# Fitting a minibinder to a Halobacillus YgjP-like protein

The target was a YgjP-like metallopeptidase domain-containing protein from Halobacillus, possibly just one domain of it: MPVLKIEEDTINFSYYKKDDVSFVKIYLDNLNGVRVTAHTDKSEEDVKAFLRKKKNWLDEKWKKLHLDLYTENKLKENAKIAYLGRKYRLNIEETTSKEPGFTFHKGKFKFTCPHSLSKNNREQNFTQLMENWLQKKAEEKFPQLHKGAVMENDLYRLGVKTDSAIYLNWRLVKRSKQEISKVIEDLKQEKTY

The starting design was a 63-residue minibinder: MKTEEELIKEAREAAEKAIELERKGDSKGLHDVFKEAAKDDEFLNKVYDEIFENGDLYLIEVD

Backbone model:
């Protein structure tokens, strides 16, 4: 399955060239993500231009298919953050330290936030640190569920099986281990939707 | 002078036709539906929305 990256975002897609189509078709697979069918004469650059043009549509529809993976986490005391199929409350602490922090201890998340940060900077730092924490947990947990499983940061797929590995969207770490294992099994059986 | 309701109805009809043509593998018919729809970007976007509401997750671009 070919993989193309464009700009700062990663959009991996399967690219199928056919002589009997007169258009570019983008299909959004619930598991494997973006599939493009186009005439053999259509250039890769033309396909990328079409994908860029429709990026907002892709983002909207993909997030709607997988709301649990893309629900915005508000920077608010007692807001719930999903991890391994459970939701844990957030505690927010102000600090005199220059560095913000994000930790998980005894079933609670804690964001430590310098009192000097503006509201917007607090929200940006919270999101970045939380996502970094979740990504590190995905790196740790996915190989425990399946030897050779690798975390990836793709926008529009749950995962992909290659000859050498099974790649999993890091956001899956928000789901239960049973649900992550089902995605792995579906990828191993090469299911398409 | 078409109303919003008339535009949505037309978009739904175009979407239903596109879904059937795609199921049949009628590439020429699909091209023609989307070539006509693409004359008006607002209408084309409504056609895409109707395809999605029918549970189909694809877009088609014609030249």
């Amino acid at each position: 399955m070919p993989v193309l990256k464009i700009e700062e975002d990663t959009i991996n897609f399967s690219y199928y060239k056919k002589d009997d189509v007169s258009f570019v078709k983008i299909y959004l697979d619930n598991l494997n993500g973006v599939r493009v069918t186009a005439h053999t004469d259509k250039s890769e650059e033309d396909v990328k231009a079409f994908l860029r043009k429709k990026k907002n549509w892709l983002d909207e529809k993909w997030k709607k298919l997988h709301l649990d993976l893309y629900t915005e986490n508000k920077l608010k005391e007692n807001a719930k953050i999903a991890y391994l199929g459970r939701k844990y409350r957030l505690n927010i602490e102000e600090t005199t330290s220059k560095e913000p922090g994000f930790t998980f201890h005894k079933g609670k998340f804690k964001f430590t936030c310098p009192h000097s940060l503006s509201k917007n900077n607090r929200e940006q730092n919270f999101t970045q640190l939380m996502e970094n924490w979740l990504q590190k947990k995905a790196e740790e947990k996915f190989p425990q569920l399946h030897k050779g499983a690798v975390m990836e940061n793709d926008l529009y797929r749950l995962g992909v099986k290659t000859d050498s590995a099974i790649y999993l969207n890091w956001r899956l770490v928000k789901r239960s281990k049973q649900e992550i294992s089902k995605v792995i099994e579906d990828l191993k059986q090469e299911k398409t939707y | 002078m078409k109303t919003e309701e008339e535009l949505i109805k037309e978009a739904r009809e175009a979407a239903e036709k596109a879904i059937e043509l795609e199921r049949k593998g009628d590439s020429k018919g699909l091209h023609d539906v989307f070539k006509e729809a693409a004359k008006d970007d607002e209408f084309l976007n409504k056609v895409y929305d109707e395809i999605f509401e029918n549970g189909d997750l694809y877009l088609i671009e014609v030249d």

The site centred on a target strand running from V24 to L28. In the starting model, binder residues 57 to 61 lay alongside it, joined by backbone hydrogen bonds. The binder's first helix reached target K25, its second met the loop carrying target S22 and F23, and its third faced a lysine-rich target helix around W57, K61 and K64.

All structures and binding effects described here came from computation, and none was measured. Each mutant was made from, and compared with, the best design up to that point, called the template.

## The third helix and the strand beside it

The first mutant combined F52->L and L59->S. Binder F52 had rested against target K61 and K64, while binder L59 made a backbone hydrogen bond to target I26 and leaned on K54 and W57. The pair left the binder's predicted hold looser than the template's. The mutant could not be placed reliably on the target, so its contacts were unknown. Both substitutions removed nonpolar surface, which may have mattered against a tryptophan and the hydrocarbon stems of lysines.

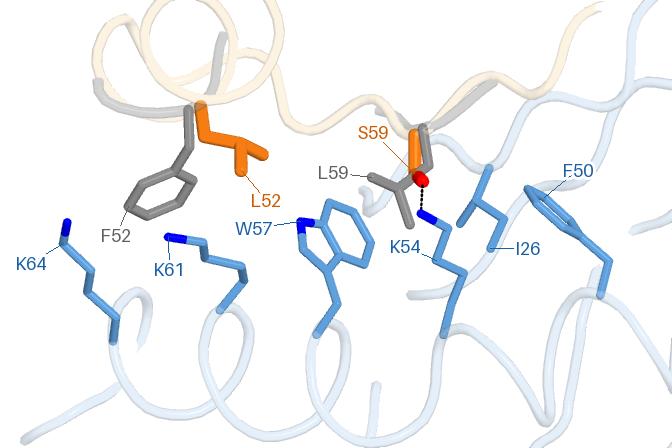
Binder L59->S and F52->L near target I26, F50, K54, W57, K61 and K64, with old side chains in gray, new ones in orange and target residues in blue. Each close-up shows one of several predicted models, with close polar atoms joined by dashes; the text counts only contacts that most of the models share.

Next came Y48->V, at a third-helix tyrosine that only grazed target K54 and W57. The computed affinity trailed the template's, and no dependable binding arrangement emerged. Such light contacts hardly explained the loss. The tyrosine may have supported the binder's own fold, and valine, which branches close to the backbone, is a poor helix former.

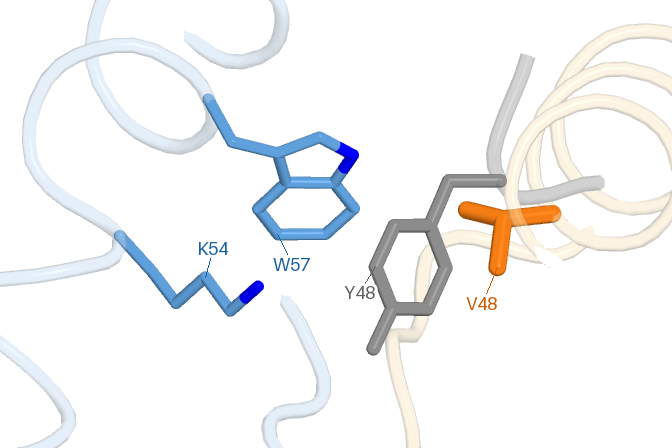
Binder Y48->V beside target K54 and W57.

## Around the target's central strand

E22->L was paired with L57->M. Binder E22 had formed a salt bridge with target K25. Binder L57, in the loop before the strand, touched target L28 and L65 and made a backbone hydrogen bond to L28. This mutant's modelled grip was looser than before, and its position was uncertain. Leucine cannot form a salt bridge, which offered one explanation, though the methionine could also have contributed.

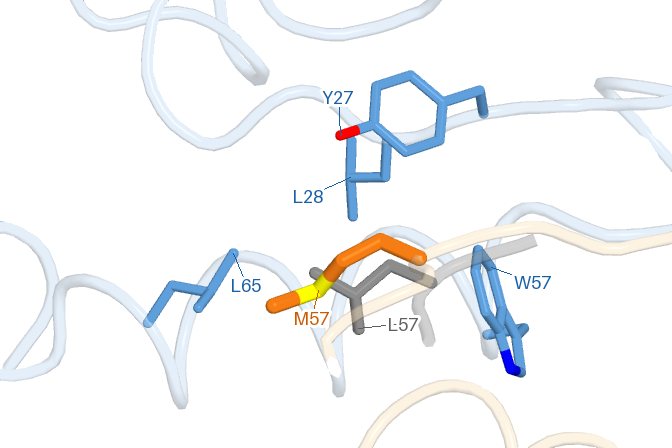
Binder L57->M among target Y27, L28, W57 and L65.

Another mutant carried F52->D and D63->Q, replacing the ring against target K61 and K64 and the terminal aspartate that paired with target K42. Together they lowered predicted affinity, leaving no trustworthy model of the complex. An acid near two lysines looks attractive, but aspartate cannot cover their stems as a ring does, and glutamine gives up the side-chain charge facing K42. Either could have been costly.

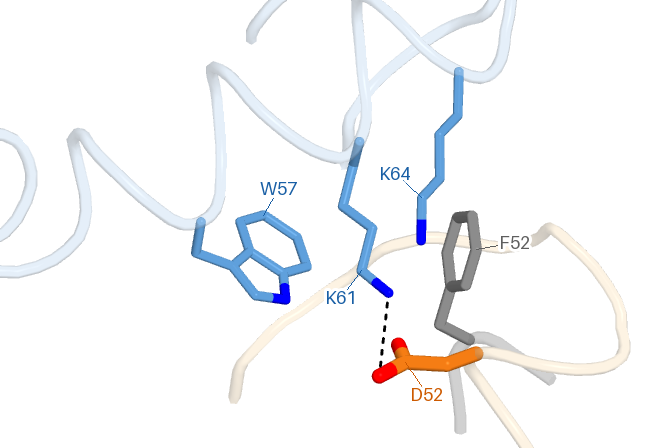
Binder F52->D near target W57, K61 and K64.

S27->D and I60->V followed. Binder S27, on the second helix, had touched target F23, and binder I60 lay against target F23 and K25. With both applied, binding was expected to persist about unchanged. The new D27 kept F23, reached target V21 and formed a salt bridge with K18, but it also sat close to the like charge of target D20. Binder V60 retained the isoleucine's partners, while binder Y58 lost touch with K25. The gains and losses may have cancelled.

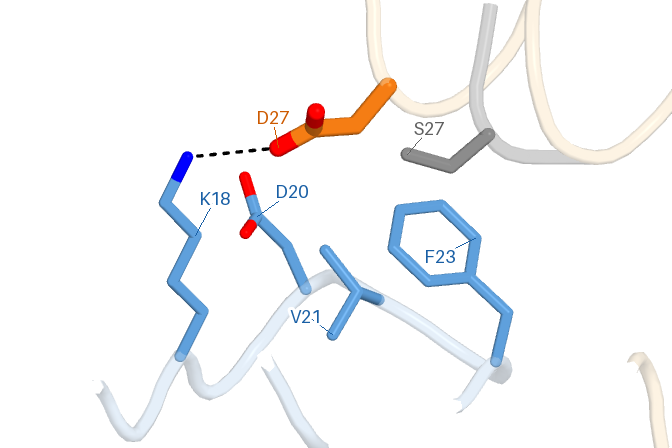
Binder S27->D with target K18, D20, V21 and F23.

S27->A and L57->F then altered the serine beside target F23 and the leucine against target L28 and L65. Affinity probably sank below the template's, and the prediction did not settle on a clear placement. Alanine lacks serine's hydroxyl, and a rigid ring may have fitted poorly at position 57, but the two effects could not be separated.

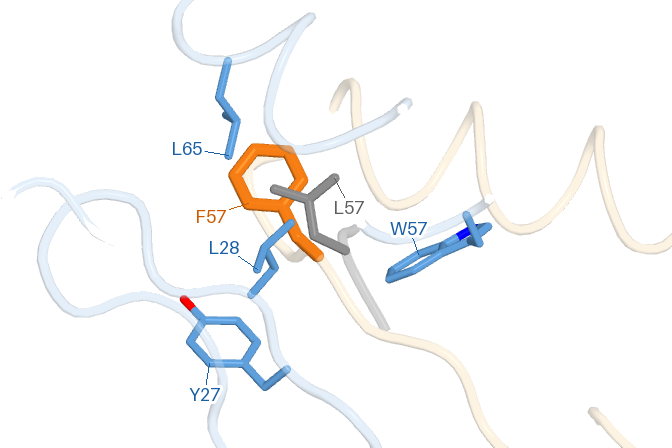
Binder L57->F among target Y27, L28, W57 and L65.

## The lysines along the site

F52->Y came with E61->K. Binder F52 was the ring against target K61 and K64. Binder E61 made a backbone hydrogen bond to target V24, touched F50 and formed a salt bridge with K53. The substitutions loosened the predicted hold, and no reliable binding mode was found. Turning an acid into a lysine next to target K53 would swap attraction for repulsion. That seemed the likelier cause, although the tyrosine's added hydroxyl was not tested alone.

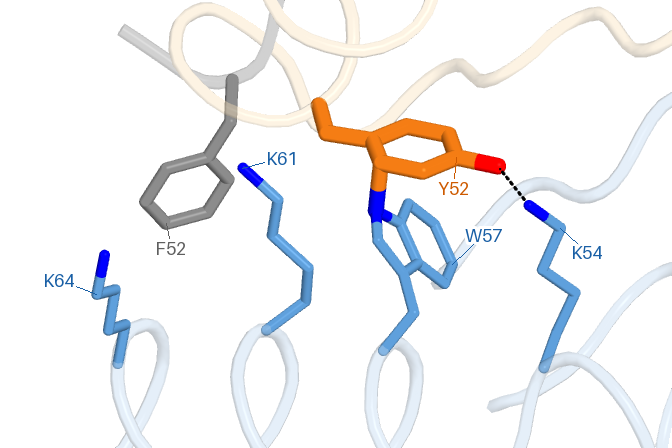
Binder F52->Y near target K54, W57, K61 and K64.

The next mutant joined E22->L to E53->Y, changing the salt-bridge partner of target K25 and a third-helix glutamate that just brushed target K64. Its computed affinity fell short of the template's, with its placement again in doubt. Both mutants containing E22->L had now fared worse, consistent with a need for an acid opposite K25, though each had carried a second substitution.

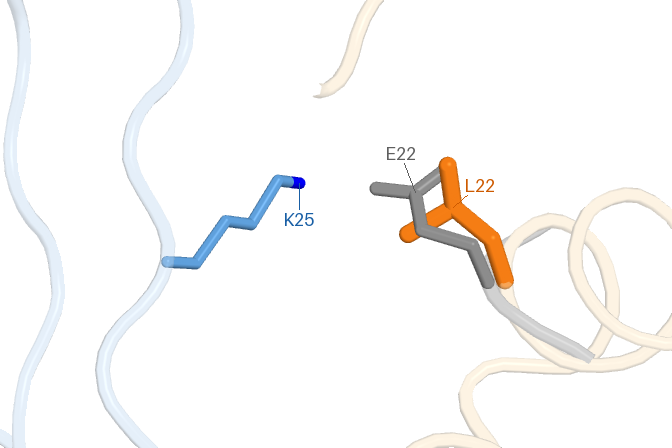
Binder E22->L laid onto the template's pose, with target K25.

## The middle of the binder's strand

L59->I was tried alone, at the leucine that leaned on target K54 and W57 and bonded through its backbone to I26. The predicted grip was about as tight as before. Isoleucine kept those interactions and added side-chain contact with target I26 and F50. A longer roster of neighbours brought no clear gain, perhaps because the two isomers bury similar amounts of nonpolar surface. The starting design remained the template.

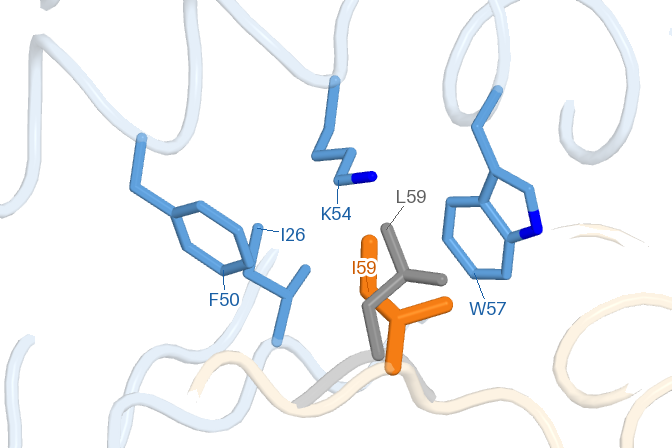
Binder L59->I among target I26, F50, K54 and W57.

E22->D and Y58->F came next. Binder E22 paired with target K25, and binder Y58 lay across target K25 and Y27. These two raised the computed affinity, and the mutant became the template. D22 kept the salt bridge and F58 kept both neighbours, so the contacts did not explain the gain. A shorter acid has less flexibility to lose on binding, and a ring without a hydroxyl is easier to bury, but neither substitution could be credited individually.

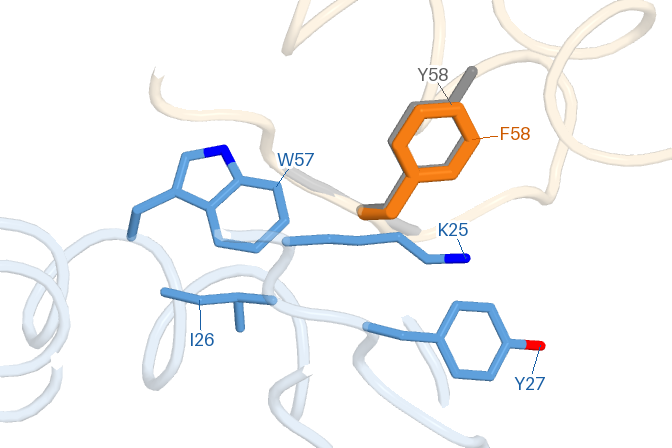
Binder Y58->F beside target K25, I26, Y27 and W57.

L59->I was then repeated on the new template, where the leucine touched target I26, K54 and W57. Binding was expected to stay much as it was, and the leucine was retained. Isoleucine had the same partners and the same backbone bond, suggesting again that this spot accepted either shape.

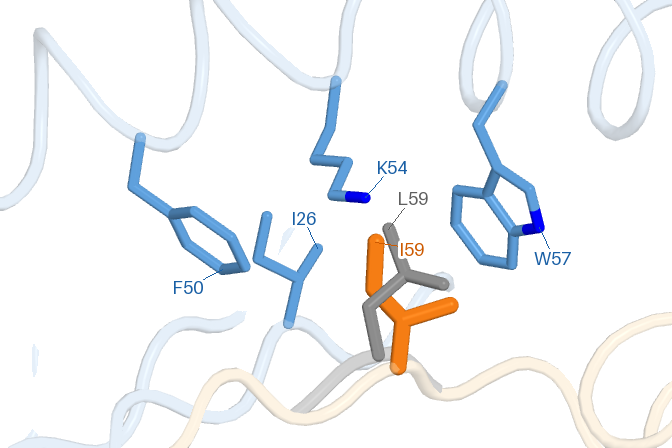
Binder L59->I on the updated template, with target I26, F50, K54 and W57.

L59->R replaced that same leucine, against target I26, K54 and W57, with a long, charged side chain. Predicted affinity dropped below the template's, and no convincing complex was obtained. Arginine would bring positive charge into a largely nonpolar patch bordered by target K54. A preference for hydrophobic residues here would fit the tolerance of isoleucine and the earlier loss with the serine-containing mutant.

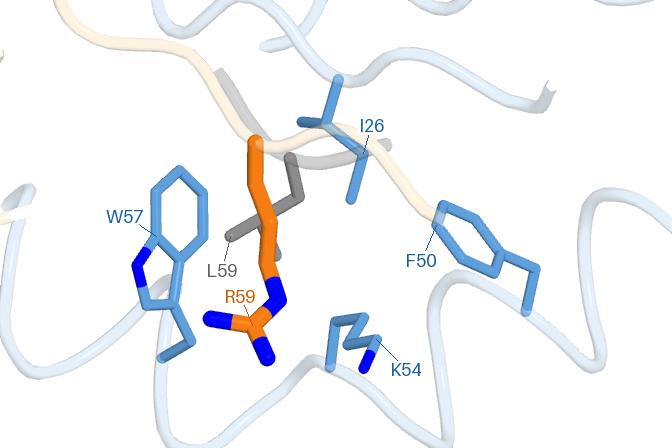
Binder L59->R among target I26, F50, K54 and W57.

## The second helix and the target's loop

S27->H was combined with E53->D. In this template, binder S27 touched target F23 and hydrogen-bonded to the backbone of D20, while binder E53 had no consistent contact with the target. The pair tightened the modelled hold, and both were carried forward. H27 kept the serine's interactions, added a hydrogen bond to the side chain of target D20 and reached V21. D53 still made no lasting contact. The histidine was thus the more plausible source of the gain, meeting D20 without aspartate's charge conflict, though an indirect effect of D53 remained possible.

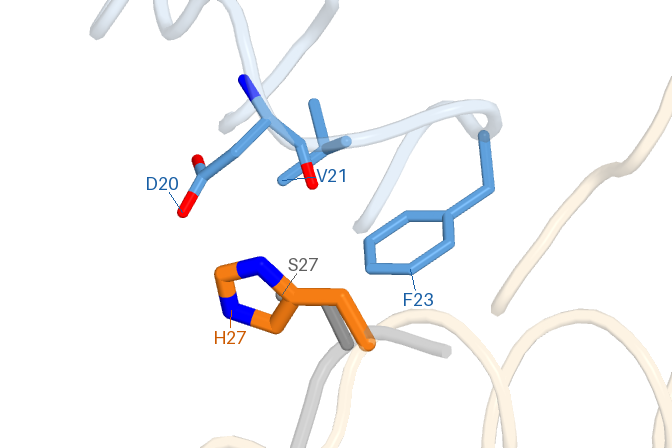
Binder S27->H with target D20, V21 and F23.

L30->Q and E61->K changed the binder leucine resting on target F23 and the glutamate that touched target F50 and paired with K53. The computed affinity trailed the template's by a wide margin, and the mutant had no dependable position on the target. This was the second loss involving E61->K, in keeping with repulsion from K53. Putting a polar amide against F23 may have compounded it.

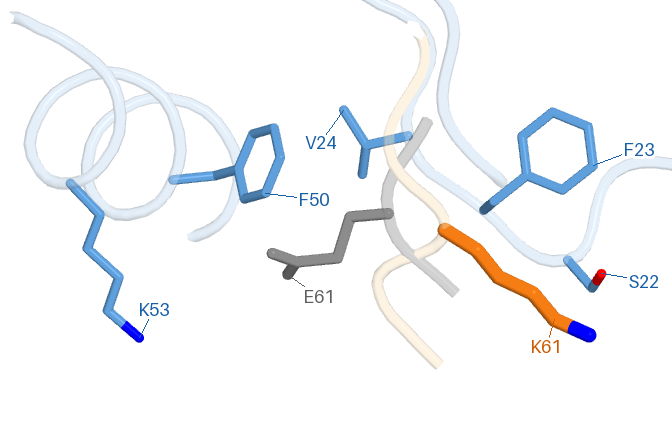
Binder E61->K near target S22, F23, V24, F50 and K53.

## The flanks of the paired strands

D22->E restored the original glutamate opposite target K25, where the aspartate had formed a salt bridge. It came with N45->L, at a binder asparagine that skimmed target K54. The predicted grip was looser than before. E22 still made the salt bridge and also lay against K25, whereas L45 found no steady partner, so the contacts gave little explanation. A preference for the shorter acid would agree with the earlier gain, but the leucine might equally have been responsible.

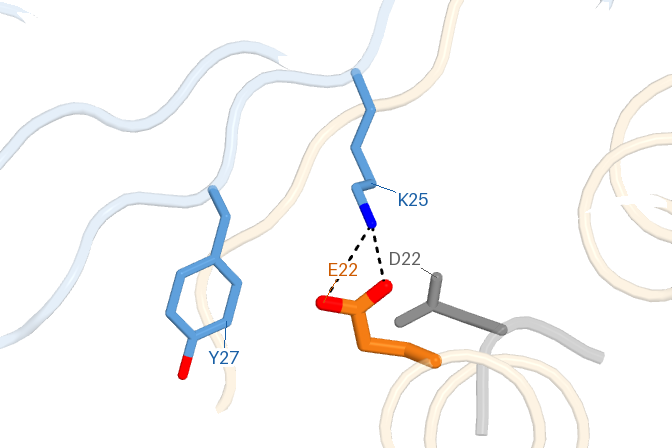
Binder D22->E beside target K25 and Y27.

L57->R was made alone, at the loop leucine that touched target L28 and L65 and shared a backbone hydrogen bond with L28. It raised predicted affinity greatly, and the mutant became the template. R57 preserved those interactions and added hydrogen bonds to target Y27 and to the backbones of L28 and Y193. Elsewhere, binder H27 lost its bond to the side chain of target D20 but kept the backbone one.

Arginine's stem apparently stood in for leucine while its tip reached polar partners, something the methionine and phenylalanine tried earlier could not offer. The same amino acid had lowered predicted affinity just two positions along, so local surroundings seemed to matter more than the site's overall positive charge.

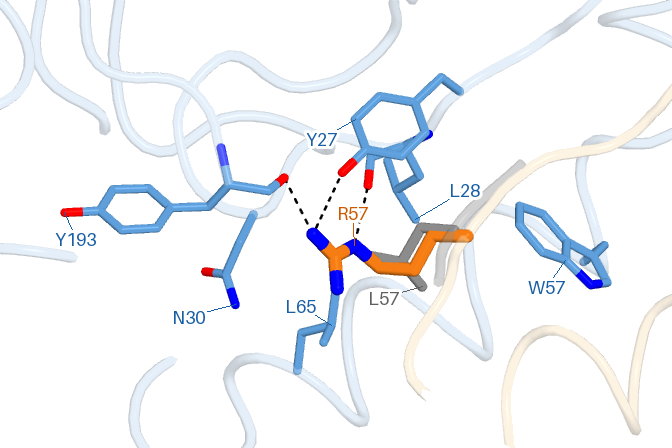
Binder L57->R among target Y27, L28, N30, W57, L65 and Y193.

## The whole interface

The best design overall carried E22->D, S27->H, E53->D, L57->R and Y58->F. It was predicted to bind far better than the starting design, with a confidently modelled interface.

Its sequence was: MKTEEELIKEAREAAEKAIELDRKGDHKGLHDVFKEAAKDDEFLNKVYDEIFDNGDRFLIEVD

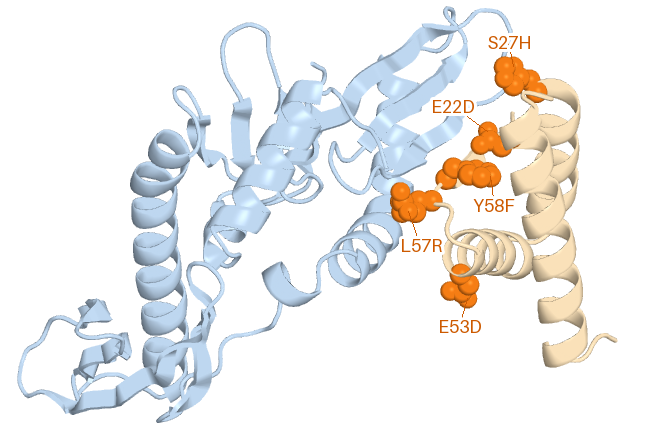
The final complex, with the target in pale blue, the binder in pale orange and the side chains that differ from the start as orange spheres.

The predictions favored a binder whose residues 57, 59 and 61 paired through their backbones with target L28, I26 and V24. Position 57 did best with arginine, offering both a nonpolar stem and hydrogen-bond donors. Position 59 suited leucine or isoleucine against target I26 and W57.

Evidence from paired substitutions was less direct. It favored phenylalanine at binder 58 over target K25 and Y27, phenylalanine at 52 against the target helix, and histidine at 27 beside target D20, V21 and F23. Nonpolar residues at binder 30 and 60 covered F23. Acids at binder 22, 49, 61 and 63 met target K25, K61, K53 and K42, although the one at 49 was never varied.

The clearest things to avoid, according to the predictions, were arginine at binder 59 and valine in place of binder Y48, despite that tyrosine's slight contact. With less certainty, they also argued against lysine at 61, removing the acid at 22, and polar replacements at 30, 52 or 59.